# Matching a Nanobody to the Loops and Charges of a DUF4406 Domain

A protein surface that mixes exposed backbone, aromatic rings and charged groups poses a chemical problem: a partner must cover the nonpolar patches while compensating the polar groups that it shields from water. The DUF4406 domain-containing protein of Porphyromonas levii presented such a site, built from loops and short stretches of helix, to a nanobody of 116 residues. All structures and binding effects described here were predicted by computation, not measured.

Target sequence: MKQRIYISGPISGIPFDEAKIRFELAELKLRTAYPNAKMVNPTKHPLPKGMRWEWYMLIDLFLLSFCTHIYQLEGWENSDGAVIEERWSQHMKIKKVLLEPEKSLEKK

Starting nanobody: EVQLVESGGGLVQAGGSLGLSCSASGLTFSDYVLGWYRQAPGKQREFVARITRLGRINYADTVKGRFTISRDNAKNTVYLQMNSLKPEDTAVYYCSSTNRYEPQYWGQGTLVTVSS

A model of the two together, with the target as the first chain:
Amino acid sequence: MKQRIYISGPISGIPFDEAKIRFELAELKLRTAYPNAKMVNPTKHPLPKGMRWEWYMLIDLFLLSFCTHIYQLEGWENSDGAVIEERWSQHMKIKKVLLEPEKSLEKK
Amino acid sequence: EVQLVESGGGLVQAGGSLGLSCSASGLTFSDYVLGWYRQAPGKQREFVARITRLGRINYADTVKGRFTISRDNAKNTVYLQMNSLKPEDTAVYYCSSTNRYEPQYWGQGTLVTVSS
Repeated sequence: MKQRIYISGPISGIPFDEAKIRFELAELKLRTAYPNAKMVNPTKHPLPKGMRWEWYMLIDLFLLSFCTHIYQLEGWENSDGAVIEERWSQHMKIKKVLLEPEKSLEKK
Repeated sequence: EVQLVESGGGLVQAGGSLGLSCSASGLTFSDYVLGWYRQAPGKQREFVARITRLGRINYADTVKGRFTISRDNAKNTVYLQMNSLKPEDTAVYYCSSTNRYEPQYWGQGTLVTVSS
């Protein structure tokens, strides 16, 4: 059975290159723990600049809607988008992936 | 063309207060997470404060309880009220804006000098 894991966390509010690194590190750990799962990393899907925040959010919620699982990066509680994704995942009954907190996932 | 412009910097005595503001042209702040960073001479730029579109606020530990960030989307402006200033708060302060996949936009900076 193929799982699809959406990676959720702060993107707005930090430099995008930094967000991209944090998401890629999370993706690497998830591939180790779930080698047969498909990863959906929203930082890897470049979109046009200058879009309204709601359009970026709509696209990400659309991607999340096709996932079986959600993995939440540290700090997601302080991100508008990640909080919306968490609530959407509860509505869609998308399961949470829990990895133990590790310093390698922390912002340097 | 996007431009962020800080204002309100200057010389202030330790223990004093100073208010910074940042206005934007070429973008609508209501779509953006807004923040303040600072860079002291010889040091790396560091995070000071952040306010999200929905009003979630984060501060660096070094400024908690002394600094207050706020936003006025109607005026396309973000503010940083700095109270109980210390000489170590001396830095060039930059405002910034981010929106998910866009590059982070920066102002040119405003100098704050706190004398003992």

Residues were numbered sequentially along each chain, without an antibody numbering scheme. All mutations were in the binder, and each mutant was built on and compared with the working design, the best one up to that point.

## CDR2 and CDR3 across the site

The first mutant combined R56M+R100M+P103Y. Binder R56 had formed a salt bridge with target D80 and rested on N78 and V83. Binder R100 had paired with target D60 and E85, lain against I11, W53 and Y56, and made a backbone hydrogen bond to S12, while binder P103 had touched target K49. The combination was expected to lower affinity and was set aside. No reliable bound arrangement emerged. Losing the arginines' charges was a plausible cause, although the mutations could not be judged separately.

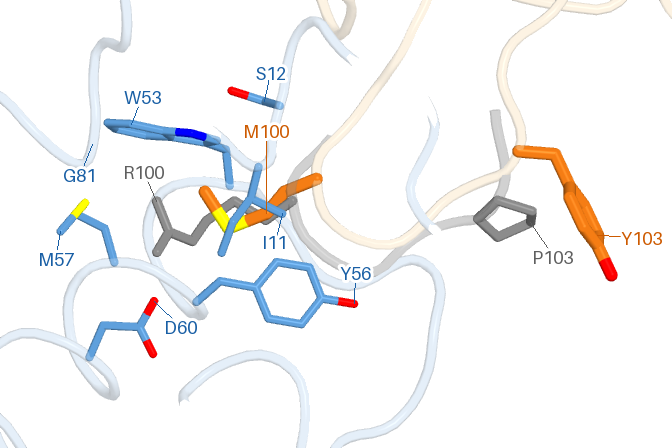
R100M and P103Y near target I11, W53, Y56 and D60, with old side chains gray, new ones orange and target residues blue. Dashes in these pictures mark polar contacts in a single prediction; some don't hold up in repeat predictions, and the text doesn't count them.

Q104M replaced a CDR3 glutamine that lay against target P15. It appeared to improve predicted binding and entered the working design. Methionine kept that contact and also reached target I14, suggesting that a flexible, nonpolar chain suited this hydrophobic stretch of loop better than an amide did.

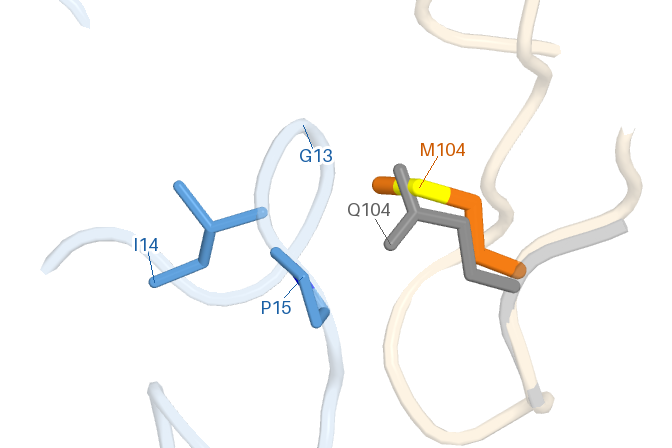
Q104M beside target G13, I14 and P15.

L54Y+R100Y+E102I altered the binder's leucine on target D80, its arginine paired with D60 and E85, and a glutamate that hydrogen-bonded to the backbone of G50 and touched Y56. With these in place, the binder was predicted to underperform the working design. Its position on the target became uncertain, perhaps because charged partners had given way to uncharged bulk.

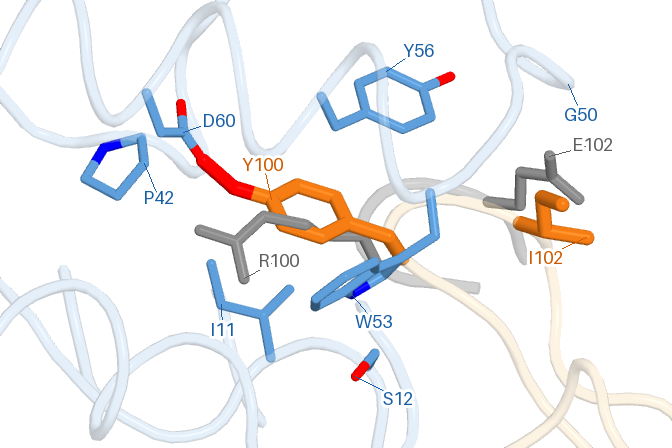
R100Y and E102I with target I11, G50, W53, Y56 and D60.

## Around target W53 and E54

R53P removed a CDR2 arginine that leaned on target W53, formed a salt bridge with E54 and made a backbone hydrogen bond to D80. As long as this design carried the proline, it was expected to bind more weakly, and the mutant was dropped. The complex could not be modelled with confidence. Proline has neither a charge nor a backbone NH, and the lost positive charge may have mattered because binder D31 also lay near target E54.

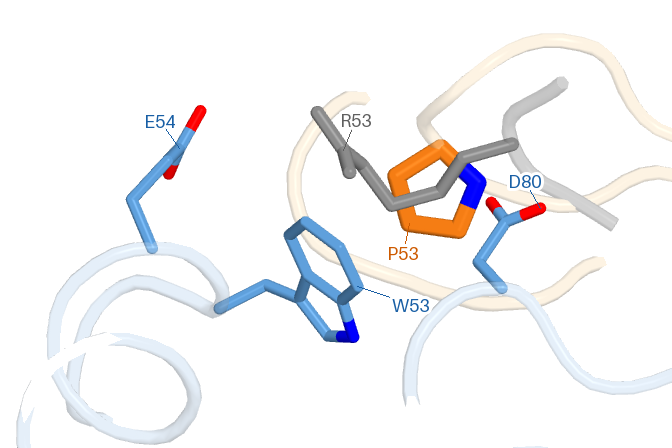
R53P with target W53, E54 and D80.

T28I+D31S+R53P joined the same proline to two CDR1 mutations. Binder T28 had made no lasting contact, and binder D31 had faced the like charge of target E54. The set was expected to raise affinity greatly, and all three mutations were carried forward.

Binder S31 nestled against target R52 and W53 and hydrogen-bonded to the W53 backbone. Binder I28 grazed target G50 and R52, and P53 only brushed W53 and D80. Elsewhere, binder L54 gained contact with target W53, R100 with F16 and Y101 with the P42 backbone, while T98 and N99 lost some packing. Relief of charge repulsion offered a likely explanation, and might have made the arginine dispensable, but the contribution of D31S was not isolated.

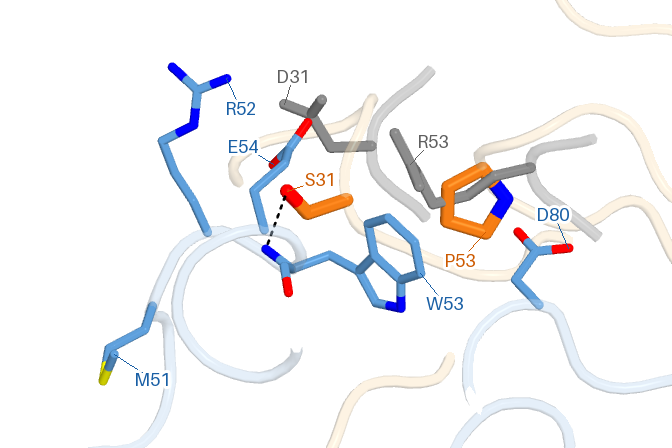
D31S and R53P with target R52, W53, E54 and D80.

## Along the target loop from P42 to G50

E102L replaced the glutamate that lay along target K49 and hydrogen-bonded to the G50 backbone. It appeared to impair predicted binding severely, and no dependable model of the complex resulted. Leucine could not make that hydrogen bond or complement the neighboring lysine's charge, which probably accounted for the loss.

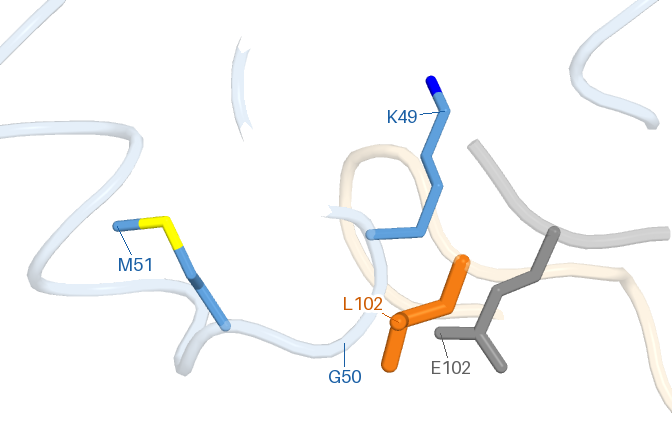
E102L beside target K49, G50 and M51.

Y101S removed a ring that contacted target F16, L47, K49 and Y56 and whose residue hydrogen-bonded to the backbone at P42 and H45. With serine in place, the binder was predicted roughly to match the working design, which kept its tyrosine. Serine touched only target L47. However, binder R100 gained hydrogen bonds to target S12 and P42 while leaving F16, and binder N99 settled on target Y56. The neighbors may thus have compensated for the missing ring.

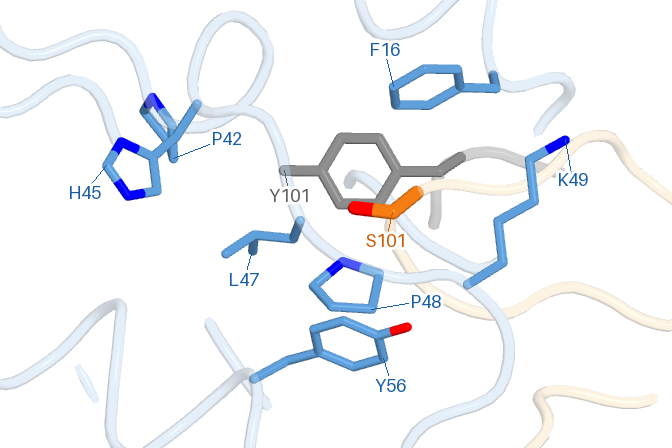
Y101S with target F16, P42, H45, L47, K49 and Y56.

## The faces of target R52, W53 and D60

S31T+L54F+R100W enlarged the binder's serine on target R52 and W53, its leucine on W53 and D80, and its arginine, which now lay among I11, F16 and Y56 and paired with D60. As long as these mutations were included, the binder was expected to fall far short of the working design. It found no convincing placement. Crowding and the lost salt bridge were both possible causes.

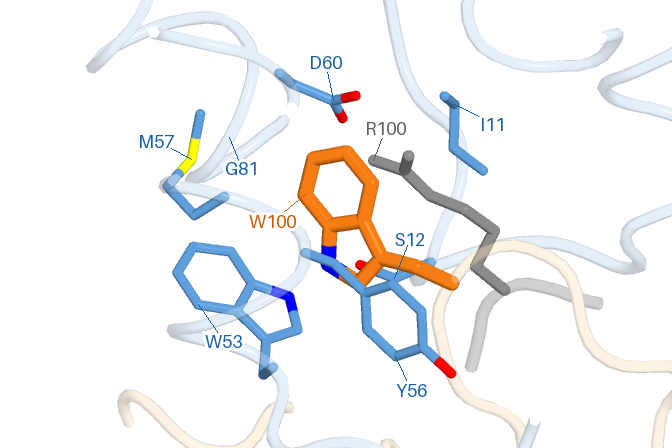
R100W with target I11, W53, Y56 and D60.

I28Q changed the isoleucine that lightly touched target G50 and R52. It was expected to lower affinity sharply. Glutamine held no consistent contact, and farther away binder T98 lost its packing on target G13 and binder M104 on I14. The effect was larger than the isoleucine's faint contacts could explain.

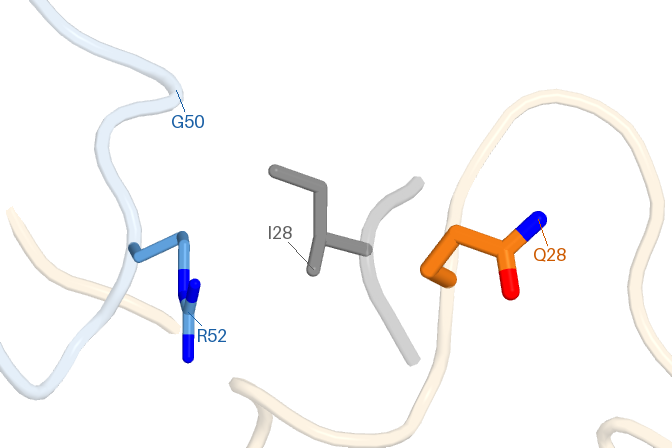
I28Q near target G50 and R52.

I28P put proline in place of the same peripheral isoleucine. This appeared to impair predicted binding greatly too, and left the binding mode unresolved. Since both a polar chain and a rigid ring fared badly, isoleucine may have helped to hold CDR1 in a suitable shape.

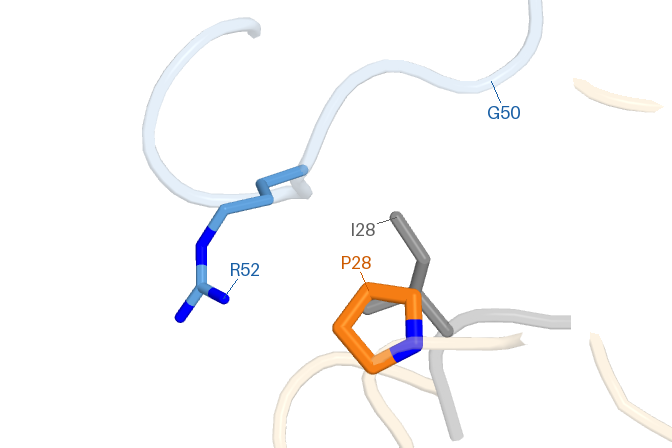
I28P near target G50 and R52.

R100H changed only the arginine that ran past target I11, F16 and Y56 to D60. With histidine in place, the binder was predicted to underperform the working design by a wide margin. The ring contacted target I11, W53 and Y56, but a hydrogen bond to D60 replaced the salt bridge, and binder T98 lost its packing on target G13. Shorter and mostly neutral, histidine apparently could not supply arginine's combination of reach and charge.

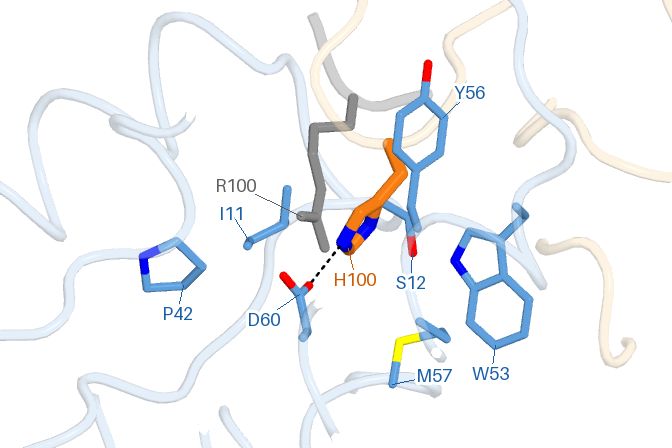
R100H with target I11, W53, Y56 and D60.

R56N+N58E+R100A removed the binder arginines paired with target D80 and D60, along with an asparagine hydrogen-bonded to target N78. As long as the binder carried this set, it was expected to bind far more weakly. No trustworthy complex was obtained. Losing positive charges and adding a negative one probably suited this acidic region poorly, though no single mutation could be blamed.

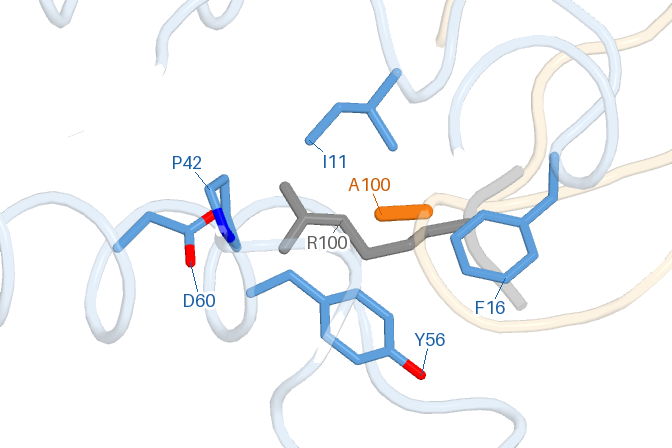
R100A with target I11, F16, Y56 and D60.

S31M lengthened the small residue that sat against target R52 and W53 and bonded to the W53 backbone. It was expected to lower affinity markedly, and the binder could not be positioned reliably. Methionine lacked the hydroxyl and probably needed more room than the site allowed.

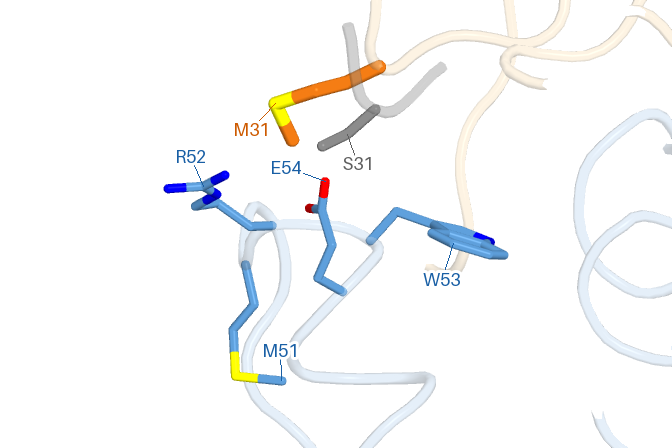
S31M with target R52, W53 and E54.

## Between target S12 and M51

N99Q added a methylene group to an asparagine that by then only skimmed target S12, M51 and Y56. It appeared to improve predicted binding and joined the working design. Glutamine hydrogen-bonded to the backbone of target M51 and lay against Y56. The extra length seemingly restored interactions that asparagine had made in the starting complex.

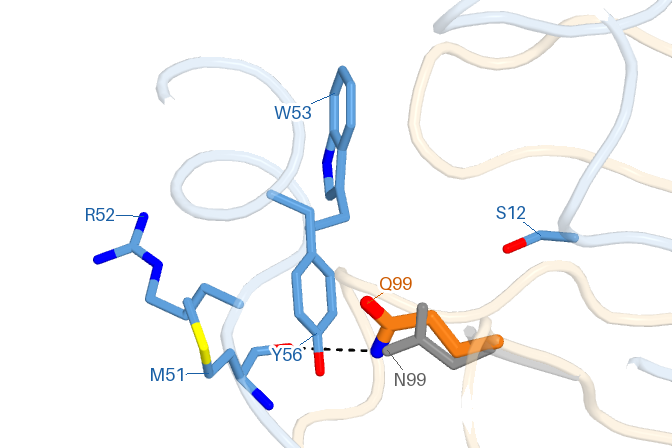
N99Q with target S12, M51 and Y56.

S31R+T98L+E102D altered binder residues that hydrogen-bonded to the target backbone at W53, G13 and G50, respectively. With these in place, the binder was predicted to trail the working design badly, and its docked position was uncertain. Arginine added bulk near target R52, leucine removed a hydroxyl and aspartate shortened the acid's reach. Any of these could have contributed.

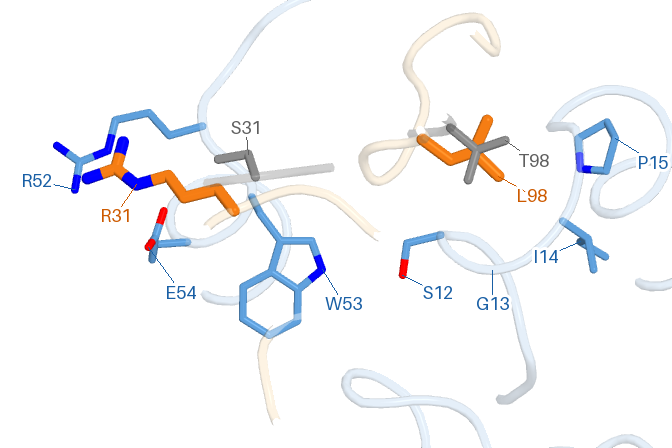
S31R and T98L with target S12, G13, R52, W53 and E54.

P53R restored the original arginine where proline made only glancing contact with target W53 and D80. As long as the rest of the binder stayed the same, it was expected to track the working design closely, so proline remained. Arginine hydrogen-bonded to target S12, rested on W53 and regained the backbone bond to D80, while binder R50 gained packing on target G13. The salt bridge with E54 did not return. This tie suggested that the earlier large gain had come from the CDR1 mutations rather than the proline.

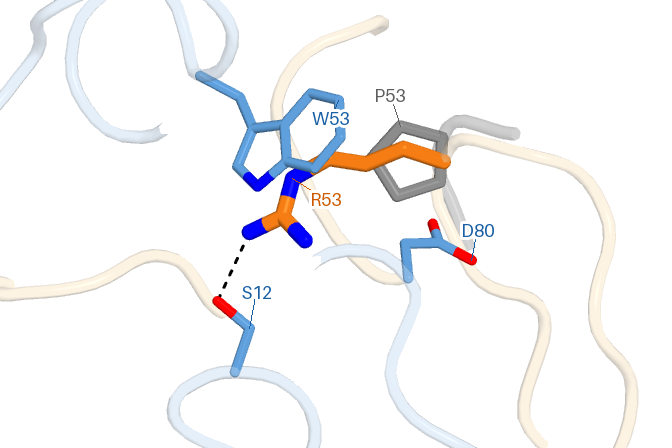
P53R with target S12, W53 and D80.

## The CDR3 tip and target K49

Y101K exchanged the tyrosine lying among target F16, L47, K49 and Y56 for a flexible cation. It was expected to leave affinity essentially intact and was not adopted. Lysine preserved that packing and the bond to the H45 backbone, while binder R100 took over bonding to target P42. An aromatic ring seemed unnecessary here.

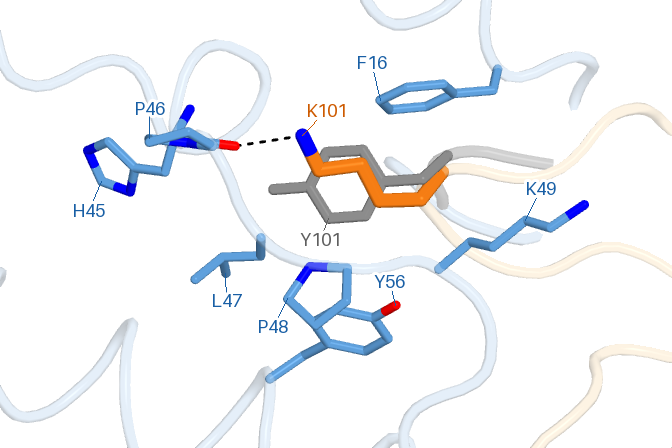
Y101K with target F16, H45, L47, K49 and Y56.

Y101W offered a larger ring in place of the same tyrosine and its bonds to target P42 and H45. It appeared to have almost no effect on predicted binding, and tyrosine stayed. Tryptophan spread onto target T43, H45 and P46 but lost those hydrogen bonds. As with serine and lysine, a different set of contacts apparently served equally well.

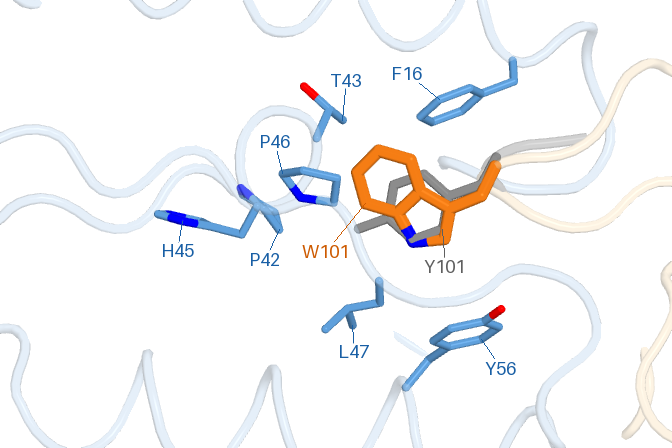
Y101W with target F16, T43, H45, P46, L47 and Y56.

E102Y replaced the glutamate beside target K49 and G50. With tyrosine in place, the binder was predicted to underperform the working design greatly. The ring touched both residues but made no hydrogen bond to G50. Binder I28 and S31 lost contact with target R52, binder T98 shifted its bond from G13 to S12, and binder R100 gained one to P42. As with leucine, packing seemed a poor substitute for the carboxylate.

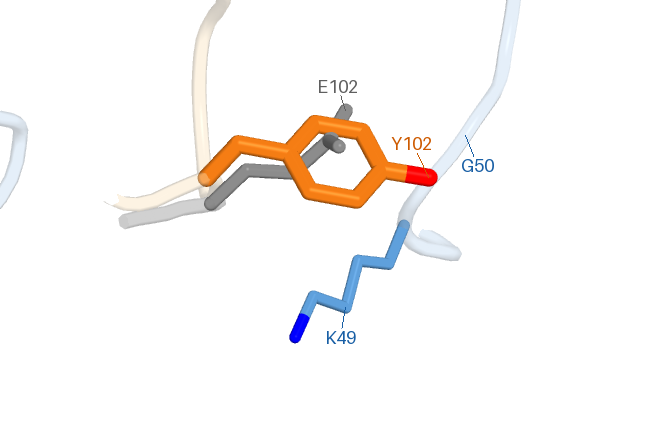
E102Y beside target K49 and G50.

## What the site asked of a binder

The best design carried T28I+D31S+R53P+N99Q+Q104M. It was predicted to bind far better than the starting nanobody, with a confidently modelled interface.

Final nanobody: EVQLVESGGGLVQAGGSLGLSCSASGLIFSSYVLGWYRQAPGKQREFVARITPLGRINYADTVKGRFTISRDNAKNTVYLQMNSLKPEDTAVYYCSSTQRYEPMYWGQGTLVTVSS

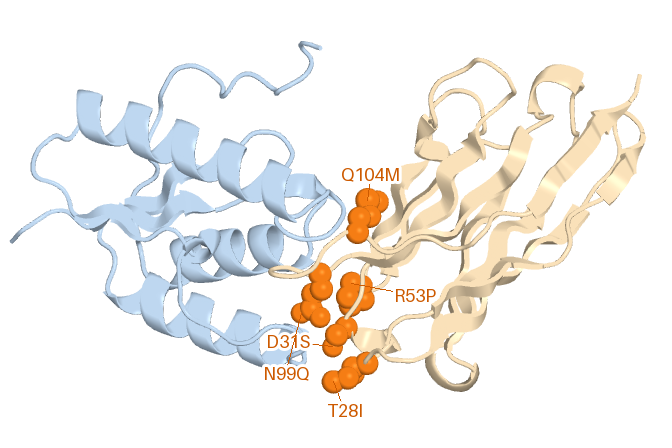
The final complex, with the target pale blue, the binder pale orange and side chains that differ from the start as orange spheres.

The predictions favored arginine at binder position 100, reaching past nonpolar residues to target D60, and glutamate at 102, beside target K49 and bonded to the G50 backbone. In CDR1 they favored isoleucine at 28 and a small, neutral serine at 31 against target R52 and W53. Glutamine at 99 suited the target's M51 backbone, and methionine at 104 suited its P15. Binder T52, L54, R56 and N58 covered target N78 and D80, while V33, R50 and T98 held the loop around G13, although none of these was tested alone.

Binder position 101 tolerated small, charged and aromatic side chains, and 53 accepted proline or arginine once CDR1 had changed. The predictions argued against glutamine or proline at 28, bulk or probably a negative charge at 31, and surrendering the charges at 100 and 102 for uncharged packing.